# Mutational analysis of a minibinder against a beetle lipid-recognition protein

A protein surface made largely of loops poses an awkward chemical problem. Greasy side chains lie among charged ones and exposed backbone, and a partner that covers the former must avoid burying the latter without a hydrogen bond. Here the surface belonged to the MD-2-related lipid-recognition domain-containing protein of Phaedon cochleariae, and the partner was a 64-residue helical minibinder. All structures and binding outcomes below were computed, and none was measured experimentally.

Target sequence: MERVGACKEPYKAVETPLVNLKITHFNRTMKLLSYDVTFKRPIDENLECIIHVEKLTDLGWRKLLFLPKIRNICEFGMNYYRQQYIPLVTALGVVNPDKCPIPAGSYSLKNFPLDTSVTQNIPPLMRGRTVTTMILQEPKKKILVHCLEFTMIIE

Starting binder: MTSEELIKEFKKLLKKIKGMTSKEVKEYFENNEEARELKEELDERASKDPKVFEEYVKVQAEIL

Modelled complex:
């Protein structure tokens, strides 16, 4: 992972921004991620998560995947990506990390390991320079709750 | 329509957009209600069924 950060327009103005974002180099395969967030609403079935993946090609940035809207990222993470989800939400300070919803509140991540060796589990089509945008929104009132952008170079 | 049938129709759509930039793909979906409806139905099924989710991702990787 080369970079993680806030999203660009049109997803820049969000209800819950990343605060005190820091990425430090730990070793050849590991970086450490720190940030604070304050969610004004629970992360539950009323929110949807949209994931965009784009890859840099000779013809410019191209959409790599059309991923489904995820109606409850808490349950999605627990059921399909538990090994990545539980350590993250536990490190953030979520009290019952194996239960949904994630309550509204302030959470803090300090020096969380991003092990780049786990990129071996990423589909081969994501190899090269990619940008993943994860958008968390409330669709009825069209509230943009949170947004993360990940820039990766996957060999 | 079954999930398998929806995936087959989605493969046809993917072949049509394979060479497009992200801007061109966005415009294609803005101007094509049938394409939007197909994607929305597949999104809904994939959100509820891991097998559909995996195939939905797999066919995109194979074609795009």
């Amino acid at each position: 992972m080369e970079r993680v950060g806030a999203c660009k327009e049109p997803y820049k103005a969000v209800e819950t921004p990343l605060v005190n974002l820091k990425i430090t180099h730990f070793n050849r395969t590991m970086k450490l991620l720190s940030y604070d967030v304050t969610f004004k609403r629970p992360i539950d079935e009323n929110l949807e998560c949209i994931i965009h993946v784009e890859k840099l090609t000779d013809l410019g940035w191209r959409k790599l995947l059309f991923l489904p809207k995820i109606r409850n990222i808490c349950e999605f993470g627990m059921n399909y990506y538990r090994q990545q989800y539980i350590p993250l939400v536990t490190a953030l300070g979520v009290v019952n990390p194996d239960k949904c919803p994630i309550p509204a509140g302030s959470y803090s991540l300090k020096n969380f390991p991003l092990d780049t060796s786990v990129t071996q589990n990423i589909p081969p089509l994501m190899r090269g320079r990619t940008v993943t945008t994860m958008i968390l929104q409330e669709p009825k009132k069209k509230i943009l709750v949170h947004c993360l952008e990940f820039t990766m170079i996957i060999e | 329509m079954t999930s398998e049938e929806l995936i087959k129709e989605f493969k046809k759509l993917l072949k049509k957009i394979k060479g497009m930039t992200s801007k061109e793909v966005k415009e294609y979906f803005e101007n094509n209600e049938e394409a939007r409806e197909l994607k929305e139905e597949l999104d809904e099924r994939a959100s509820k069924d891991p097998k559909v989710f995996e195939e939905y991702v797999k066919v995109q990787a194979e074609i795009l």

The starting binder could not be placed reliably on the target. Each round mutated the parent, meaning the best design up to that point, and was judged against it. Mutations always refer to the binder, and target residues are identified as such.

## Round 1. K39R+L64I

Once K39R+L64I was made, the predicted interaction remained about as in the parent. R39, in helix 3, lay against target F66 and hydrogen-bonded to the backbone of target L67, while the terminal I64 met target L65 and M126. These plausible contacts brought no clear advantage, and the starting design remained the parent.

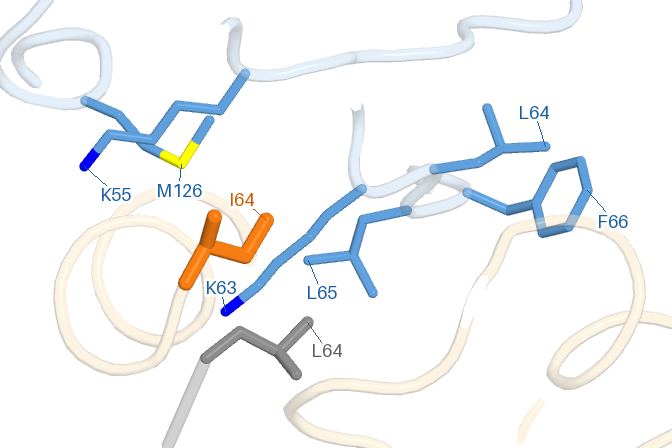
Binder L64I near target L64, L65, F66 and M126, with the old side chain gray, the new one orange and target residues blue. These views use one predicted model apiece and draw its polar contacts as dashes; a bond that most other predictions lack is treated as absent in the text.

## Round 2. M20D+Y56I

Grafting M20D+Y56I onto the parent left its modelled grip essentially unchanged. The pair put a charge in the loop after helix 1 and removed an aromatic ring from helix 4. Neither design had a dependable placement, so no contacts could be compared, and the mutations were dropped.

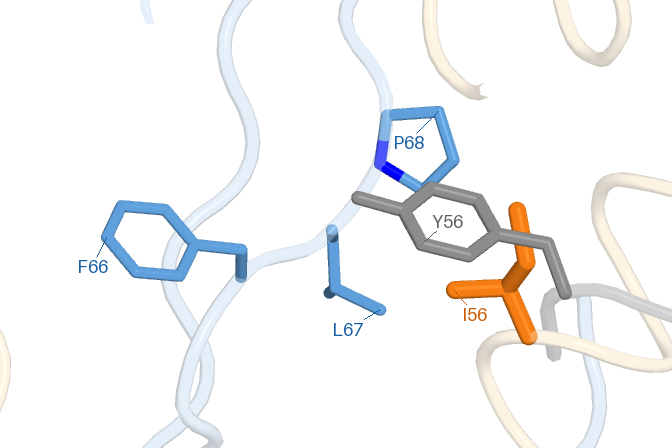
Binder Y56I with target F66, L67 and P68.

## Round 3. F29I+S47I

For F29I+S47I, the predicted binding outlook was neutral. Isoleucine replaced a ring in helix 2 and a small hydroxyl side chain in helix 3. The binder still had no settled position on the target, and the parent was kept.

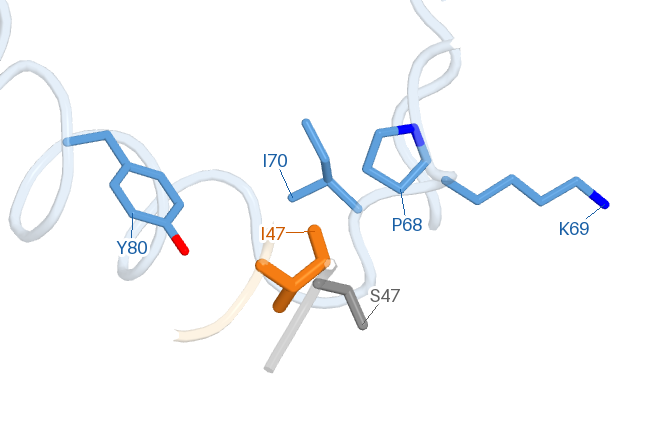
Binder S47I with target P68, K69, I70 and Y80.

## Round 4. S47N+I63V

S47N+I63V yielded a binder predicted to grip far more firmly than the parent. A defined complex emerged, in which N47 of helix 3 hydrogen-bonded to the backbone of target K69 and R71, rested against R71 and bonded through its own backbone to target Y80. V63, in helix 4, made no consistent contact.

An amide both donates and accepts hydrogen bonds, which suits exposed loop backbone. N47 was therefore the likelier contributor, although the mutations were not separated. This variant became the parent.

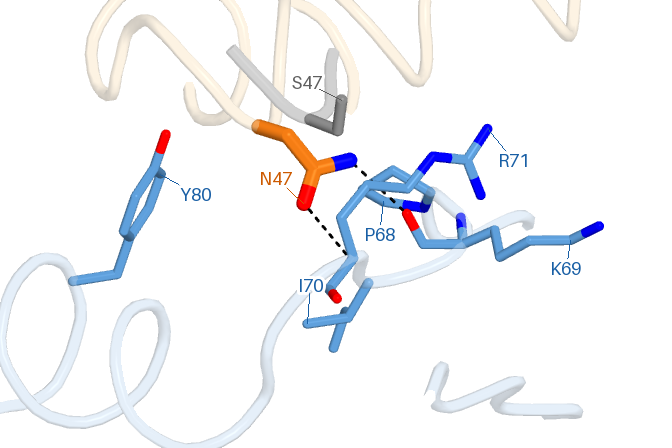
Binder S47N with target P68, K69, I70, R71 and Y80.

## Round 5. S22W+F53V

For the S22W+F53V variant, the computed strength of binding shrank sharply. In the parent, S22 of helix 2 hydrogen-bonded to target E54 and the backbone of target W61 and K63, while F53 of helix 4 nestled among target P68, F76, Y80 and Y81. The variant could not be placed reliably and was discarded. Tryptophan may have crowded a tight polar site, valine may have underfilled the aromatic one, or both.

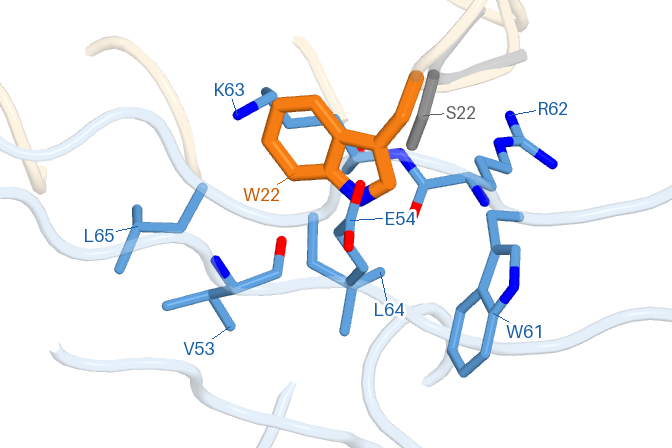
Binder S22W, laid onto the earlier design's pose, with target E54, W61, R62 and K63.

## Round 6. N47S+Q60F

The predicted affinity of N47S+Q60F was far lower than the parent's. N47 had bonded to the backbone of target K69 and R71, and Q60 of helix 4 had lain along target L65 and F66, bonding to the F66 backbone. Serine has less reach than asparagine, and phenylalanine has no polar side-chain group, so either loss could have dissolved the defined complex. The parent was retained.

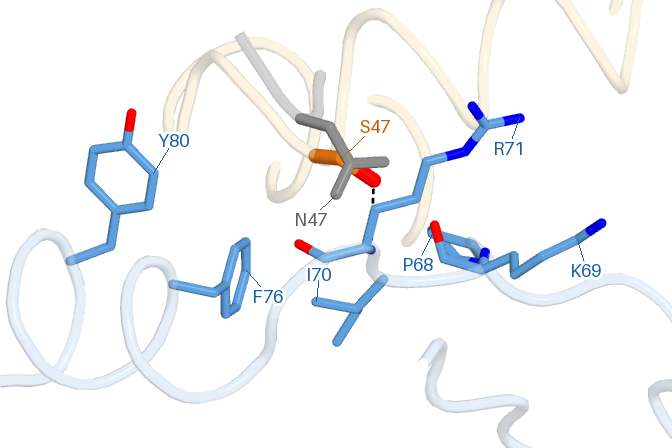
Binder N47S with target K69, I70, R71 and Y80.

## Round 7. G19D+E44A

With G19D+E44A in place, the modelled interaction was roughly preserved. Loop residue 19 only grazed target R62, whether glycine or aspartate. In helix 3, A44 gave up the salt bridge from E44 to target R71. Elsewhere, the backbone of binder K18 gained a bond to target R62, and binder F29 left target F66. The salt bridge appeared dispensable in this combination, but the pair was not adopted.

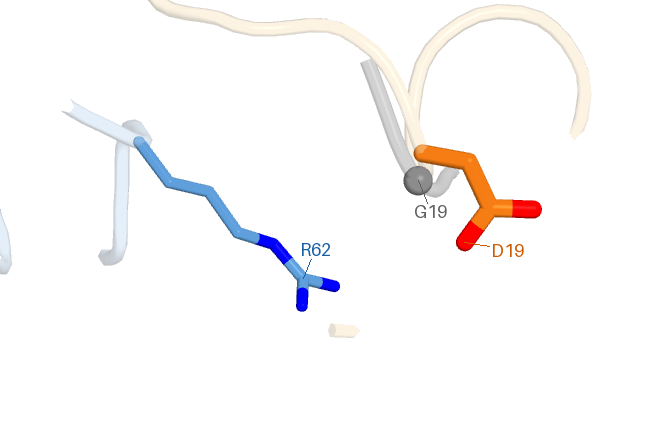
Binder G19D with target R62.

## Round 8. N47S+Q60L

Introducing N47S+Q60L greatly loosened the parent's predicted grip. Leucine is closer in size to glutamine than phenylalanine is, and might have suited target L65 and F66, yet the placement again became unreliable. As in round 6, both amides that bonded to target backbone were removed together, so their contributions could not be separated. The variant was rejected.

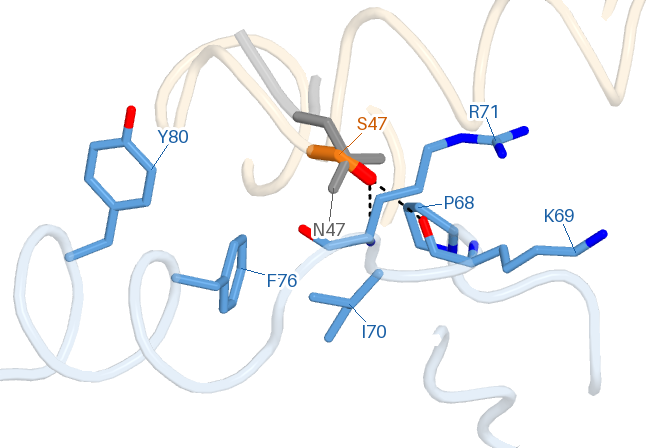
Binder N47S with target P68, K69, R71 and Y80.

## Round 9. K39R+P50D

The computed binding outlook for K39R+P50D was strongly negative. K39 had touched target F66 and bonded to the backbone of target L67, and P50, at the start of helix 4, had leaned on target Y80. The variant had no dependable placement and was dropped. Because R39 had made the same contacts as this lysine in round 1, albeit in another background, suspicion fell more on the charge introduced beside the Y80 ring.

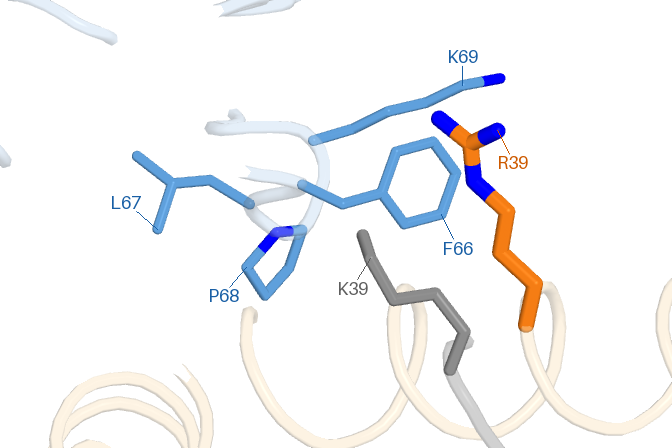
Binder K39R with target F66, L67, P68 and K69.

## Round 10. I17K+N47D

I17K+N47D produced a binder expected to hold the target far less firmly. I17, in helix 1, had helped cover target F66, a role poorly suited to a charged residue. Aspartate has nearly the shape of N47 but cannot donate side-chain hydrogen bonds to the target loop. Either change could account for the loss of a defined complex, and the parent stayed.

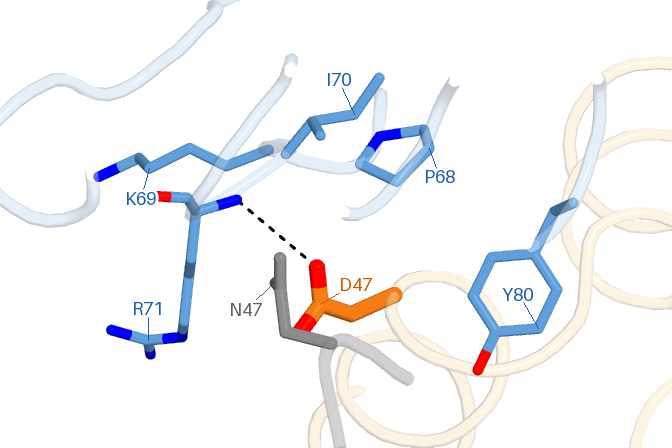
Binder N47D with target K69, I70, R71 and Y80.

## Round 11. E44D+F53Y

For E44D+F53Y, the predicted strength of binding grew. The shorter D44 kept the salt bridge to target R71. Y53 retained the phenylalanine's contacts with target P68, F76, Y80 and Y81, and added a hydrogen bond to Y81. A hydroxyl that finds a partner without disturbing the ring's fit offered a plausible explanation, though D44 may also have helped. Both mutations passed into the new parent.

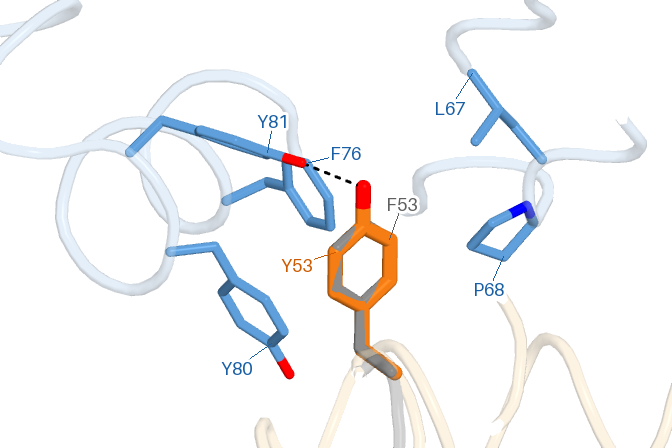
Binder F53Y with target P68, F76, Y80 and Y81.

## Round 12. D43N+A46D

Affinity in the D43N+A46D model was much lower than in the parent. Both helix 3 residues had rested on target P68, with D43 also bonding to the backbone of target K69 and the A46 backbone to target Y80. The variant lacked a trustworthy placement and was discarded. The pair effectively moved a negative charge along the helix, perhaps weakening a hydrogen-bond acceptor while forcing a carboxylate against the nonpolar proline.

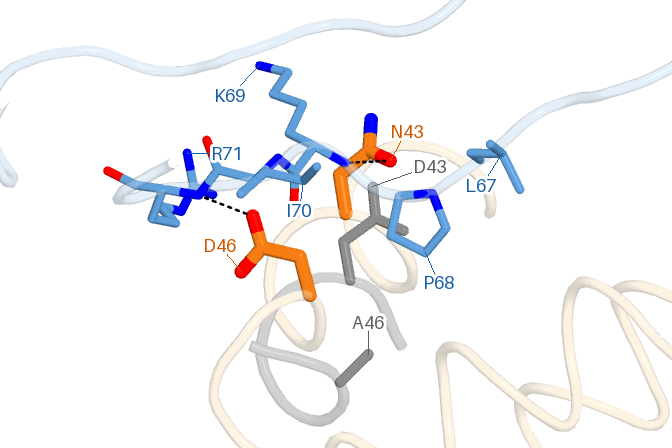
Binder D43N+A46D with target L67, P68, K69 and R71.

## Round 13. F10L+D49N

After F10L+D49N, the predicted interaction stayed near that of the parent. L10, in helix 1, only brushed target F66, which F10 had contacted more fully. Loop residue 49 still bonded to target Y80 through its backbone, which may explain why the side-chain swap was tolerated. Binder S22 lost its contacts with target W61, while binder G19, M20 and T21 engaged target R62 and K63. The parent was unchanged.

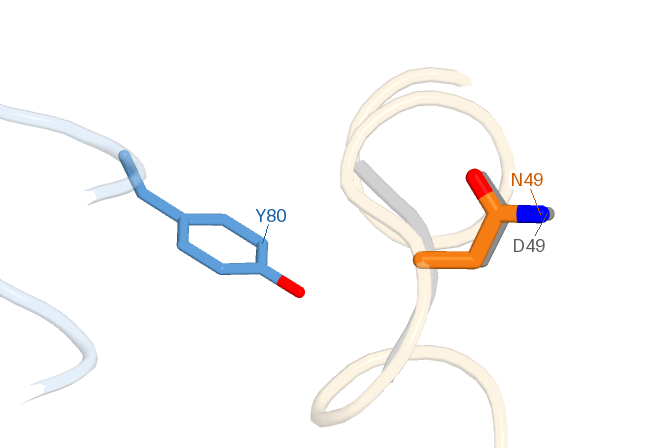
Binder D49N with target Y80.

## Round 14. A46F+Y56F

Adding A46F+Y56F to the parent loosened its modelled grip. F46 kept contact with target P68 and reached target F76, but lost the backbone bond to target Y80. F56, in helix 4, met target F66, L67 and P68 just as tyrosine had. The loop before helix 2 shifted its contacts as in round 13, making that an unlikely cause. Bulk at position 46 may have displaced helix 3, and the pair was dropped.

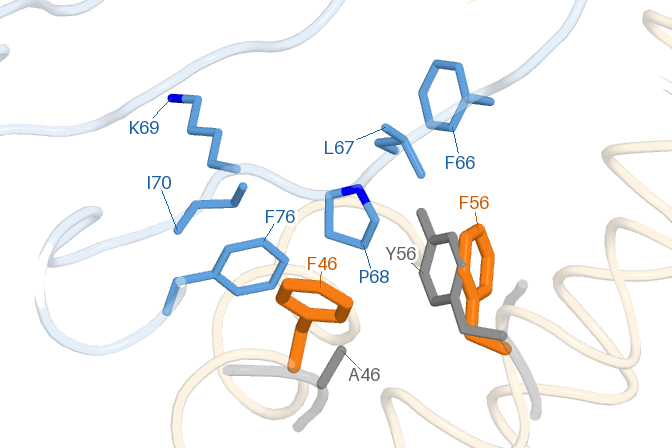
Binder A46F+Y56F with target F66, L67, P68 and F76.

## Round 15. N47Q+Q60F

N47Q+Q60F had a strongly negative predicted binding outlook. The longer Q47 still bonded to target R71 and Y80 but missed the backbone of target K69. F60 spread over target L65 through P68 at the cost of the bond to the F66 backbone, and binder F10 and L14 came away from F66. Broader nonpolar contact at position 60 apparently could not offset these losses. The parent was kept.

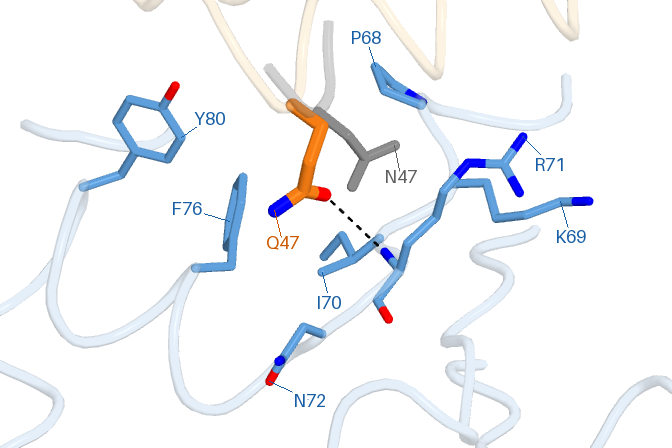
Binder N47Q with target K69, I70, R71 and Y80.

## Round 16. N47V+Q60Y

N47V+Q60Y gave a binder computed to grip far less firmly than the parent. Valine offered no side-chain hydrogen bond to the backbone of target K69 or R71, and tyrosine put a rigid ring where glutamine had reached the backbone of target F66. No reliable complex remained, and the variant was rejected, again without showing which replacement mattered more.

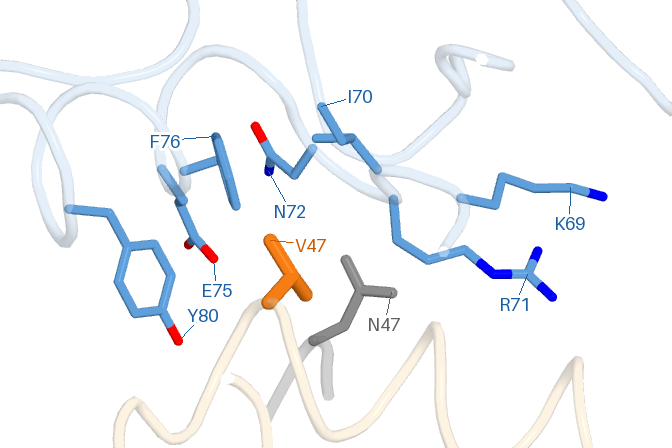
Binder N47V with target K69, I70, R71 and Y80.

## Round 17. Q60E+L64Q

With Q60E+L64Q, the expected strength of binding shrank. E60 still lay along target L65 and F66 and bonded to the backbone of both. The binder's terminal Q64 settled against target L64, which the leucine had only skimmed. Binder S22 lost its bonds to target E54 and W61, although binder E40 gained a salt bridge to target R71. These mixed changes gave no clear explanation, but extra polarity beside greasy target residues may have been costly. The parent stayed.

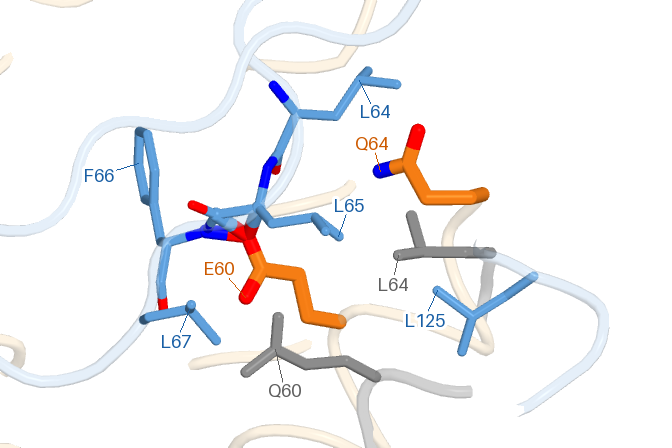
Binder Q60E+L64Q with target L64, L65, F66 and L125.

## Round 18. I17L+V57L

The predicted affinity of I17L+V57L was higher than the parent's. L17 covered target F66 as isoleucine had. In helix 4, V57 had lightly touched target L65 and L67, and L57 just as lightly touched L67 and Y81. Binder F10 left F66, and the loop shift of rounds 13 and 14 recurred, so the contacts did not explain the gain. Leucine's preference for helices or a better internal fit may have contributed. This variant became the parent.

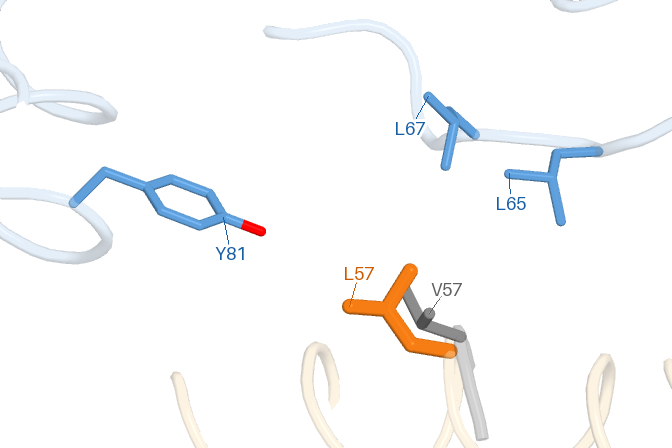
Binder V57L with target L65, L67 and Y81.

## Round 19. D44S+Y53I

Once D44S+Y53I was made, the modelled interaction was severely undermined. S44 lost the salt bridge to target R71, and I53 reached only target F76, giving up P68, Y80 and Y81. Binder M20, T21 and V25 also lost contacts with target R62 and K63. Since the salt bridge had seemed dispensable in round 7, loss of the ring was the likelier cause, consistent with round 5. The parent was retained.

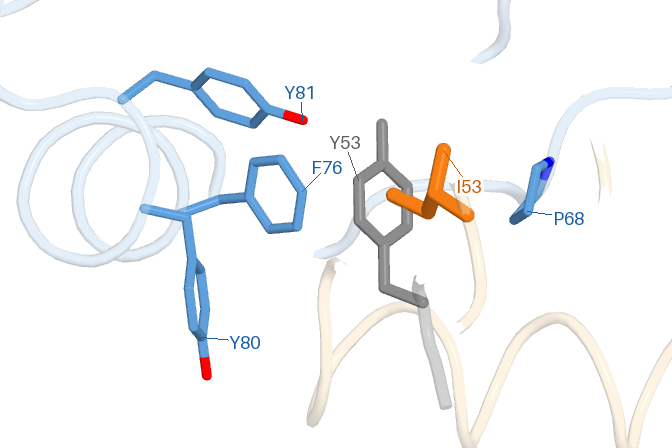
Binder Y53I with target P68, F76, Y80 and Y81.

## The resulting design and the target's preferences

The best design came from round 18 and carried I17L+E44D+S47N+F53Y+V57L+I63V. It had a confidently modelled interface and was predicted to bind far better than the starting design.

Final binder: MTSEELIKEFKKLLKKLKGMTSKEVKEYFENNEEARELKEELDDRANKDPKVYEEYLKVQAEVL

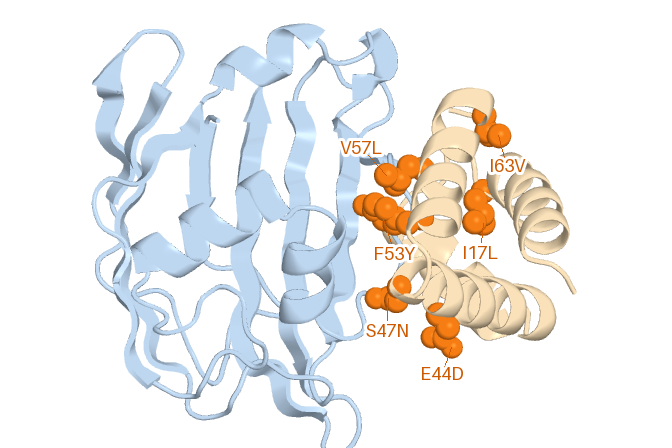
The final complex, with the target pale blue, the binder pale orange and side chains that differ from the start as orange spheres.

The predictions favored a binder that hydrogen-bonded to the target's loop backbone while covering the neighboring rings, though paired mutations made each assignment an inference. Asparagine suited binder position 47, facing target K69 and R71, and glutamine suited position 60, facing target F66. Position 53 favored an aromatic ring among target P68, F76, Y80 and Y81, with tyrosine adding a hydrogen bond.

Around this core, binder L14, L17 and V25 covered target F66, while A46, P50 and Y56 supplied nonpolar contact with target P68 and Y80. Binder K39 and D43 bonded to the loop backbone, and S22 to target E54. The acidic E40 and D44 complemented target K69 and R71, although the charge at 44 appeared optional.

The predictions argued against replacing the amides at binder positions 47 and 60, exchanging the ring at 53 for a branched aliphatic side chain, adding bulk at 22 or 46, and placing charge against the target's nonpolar rings from positions 17, 46 or 50.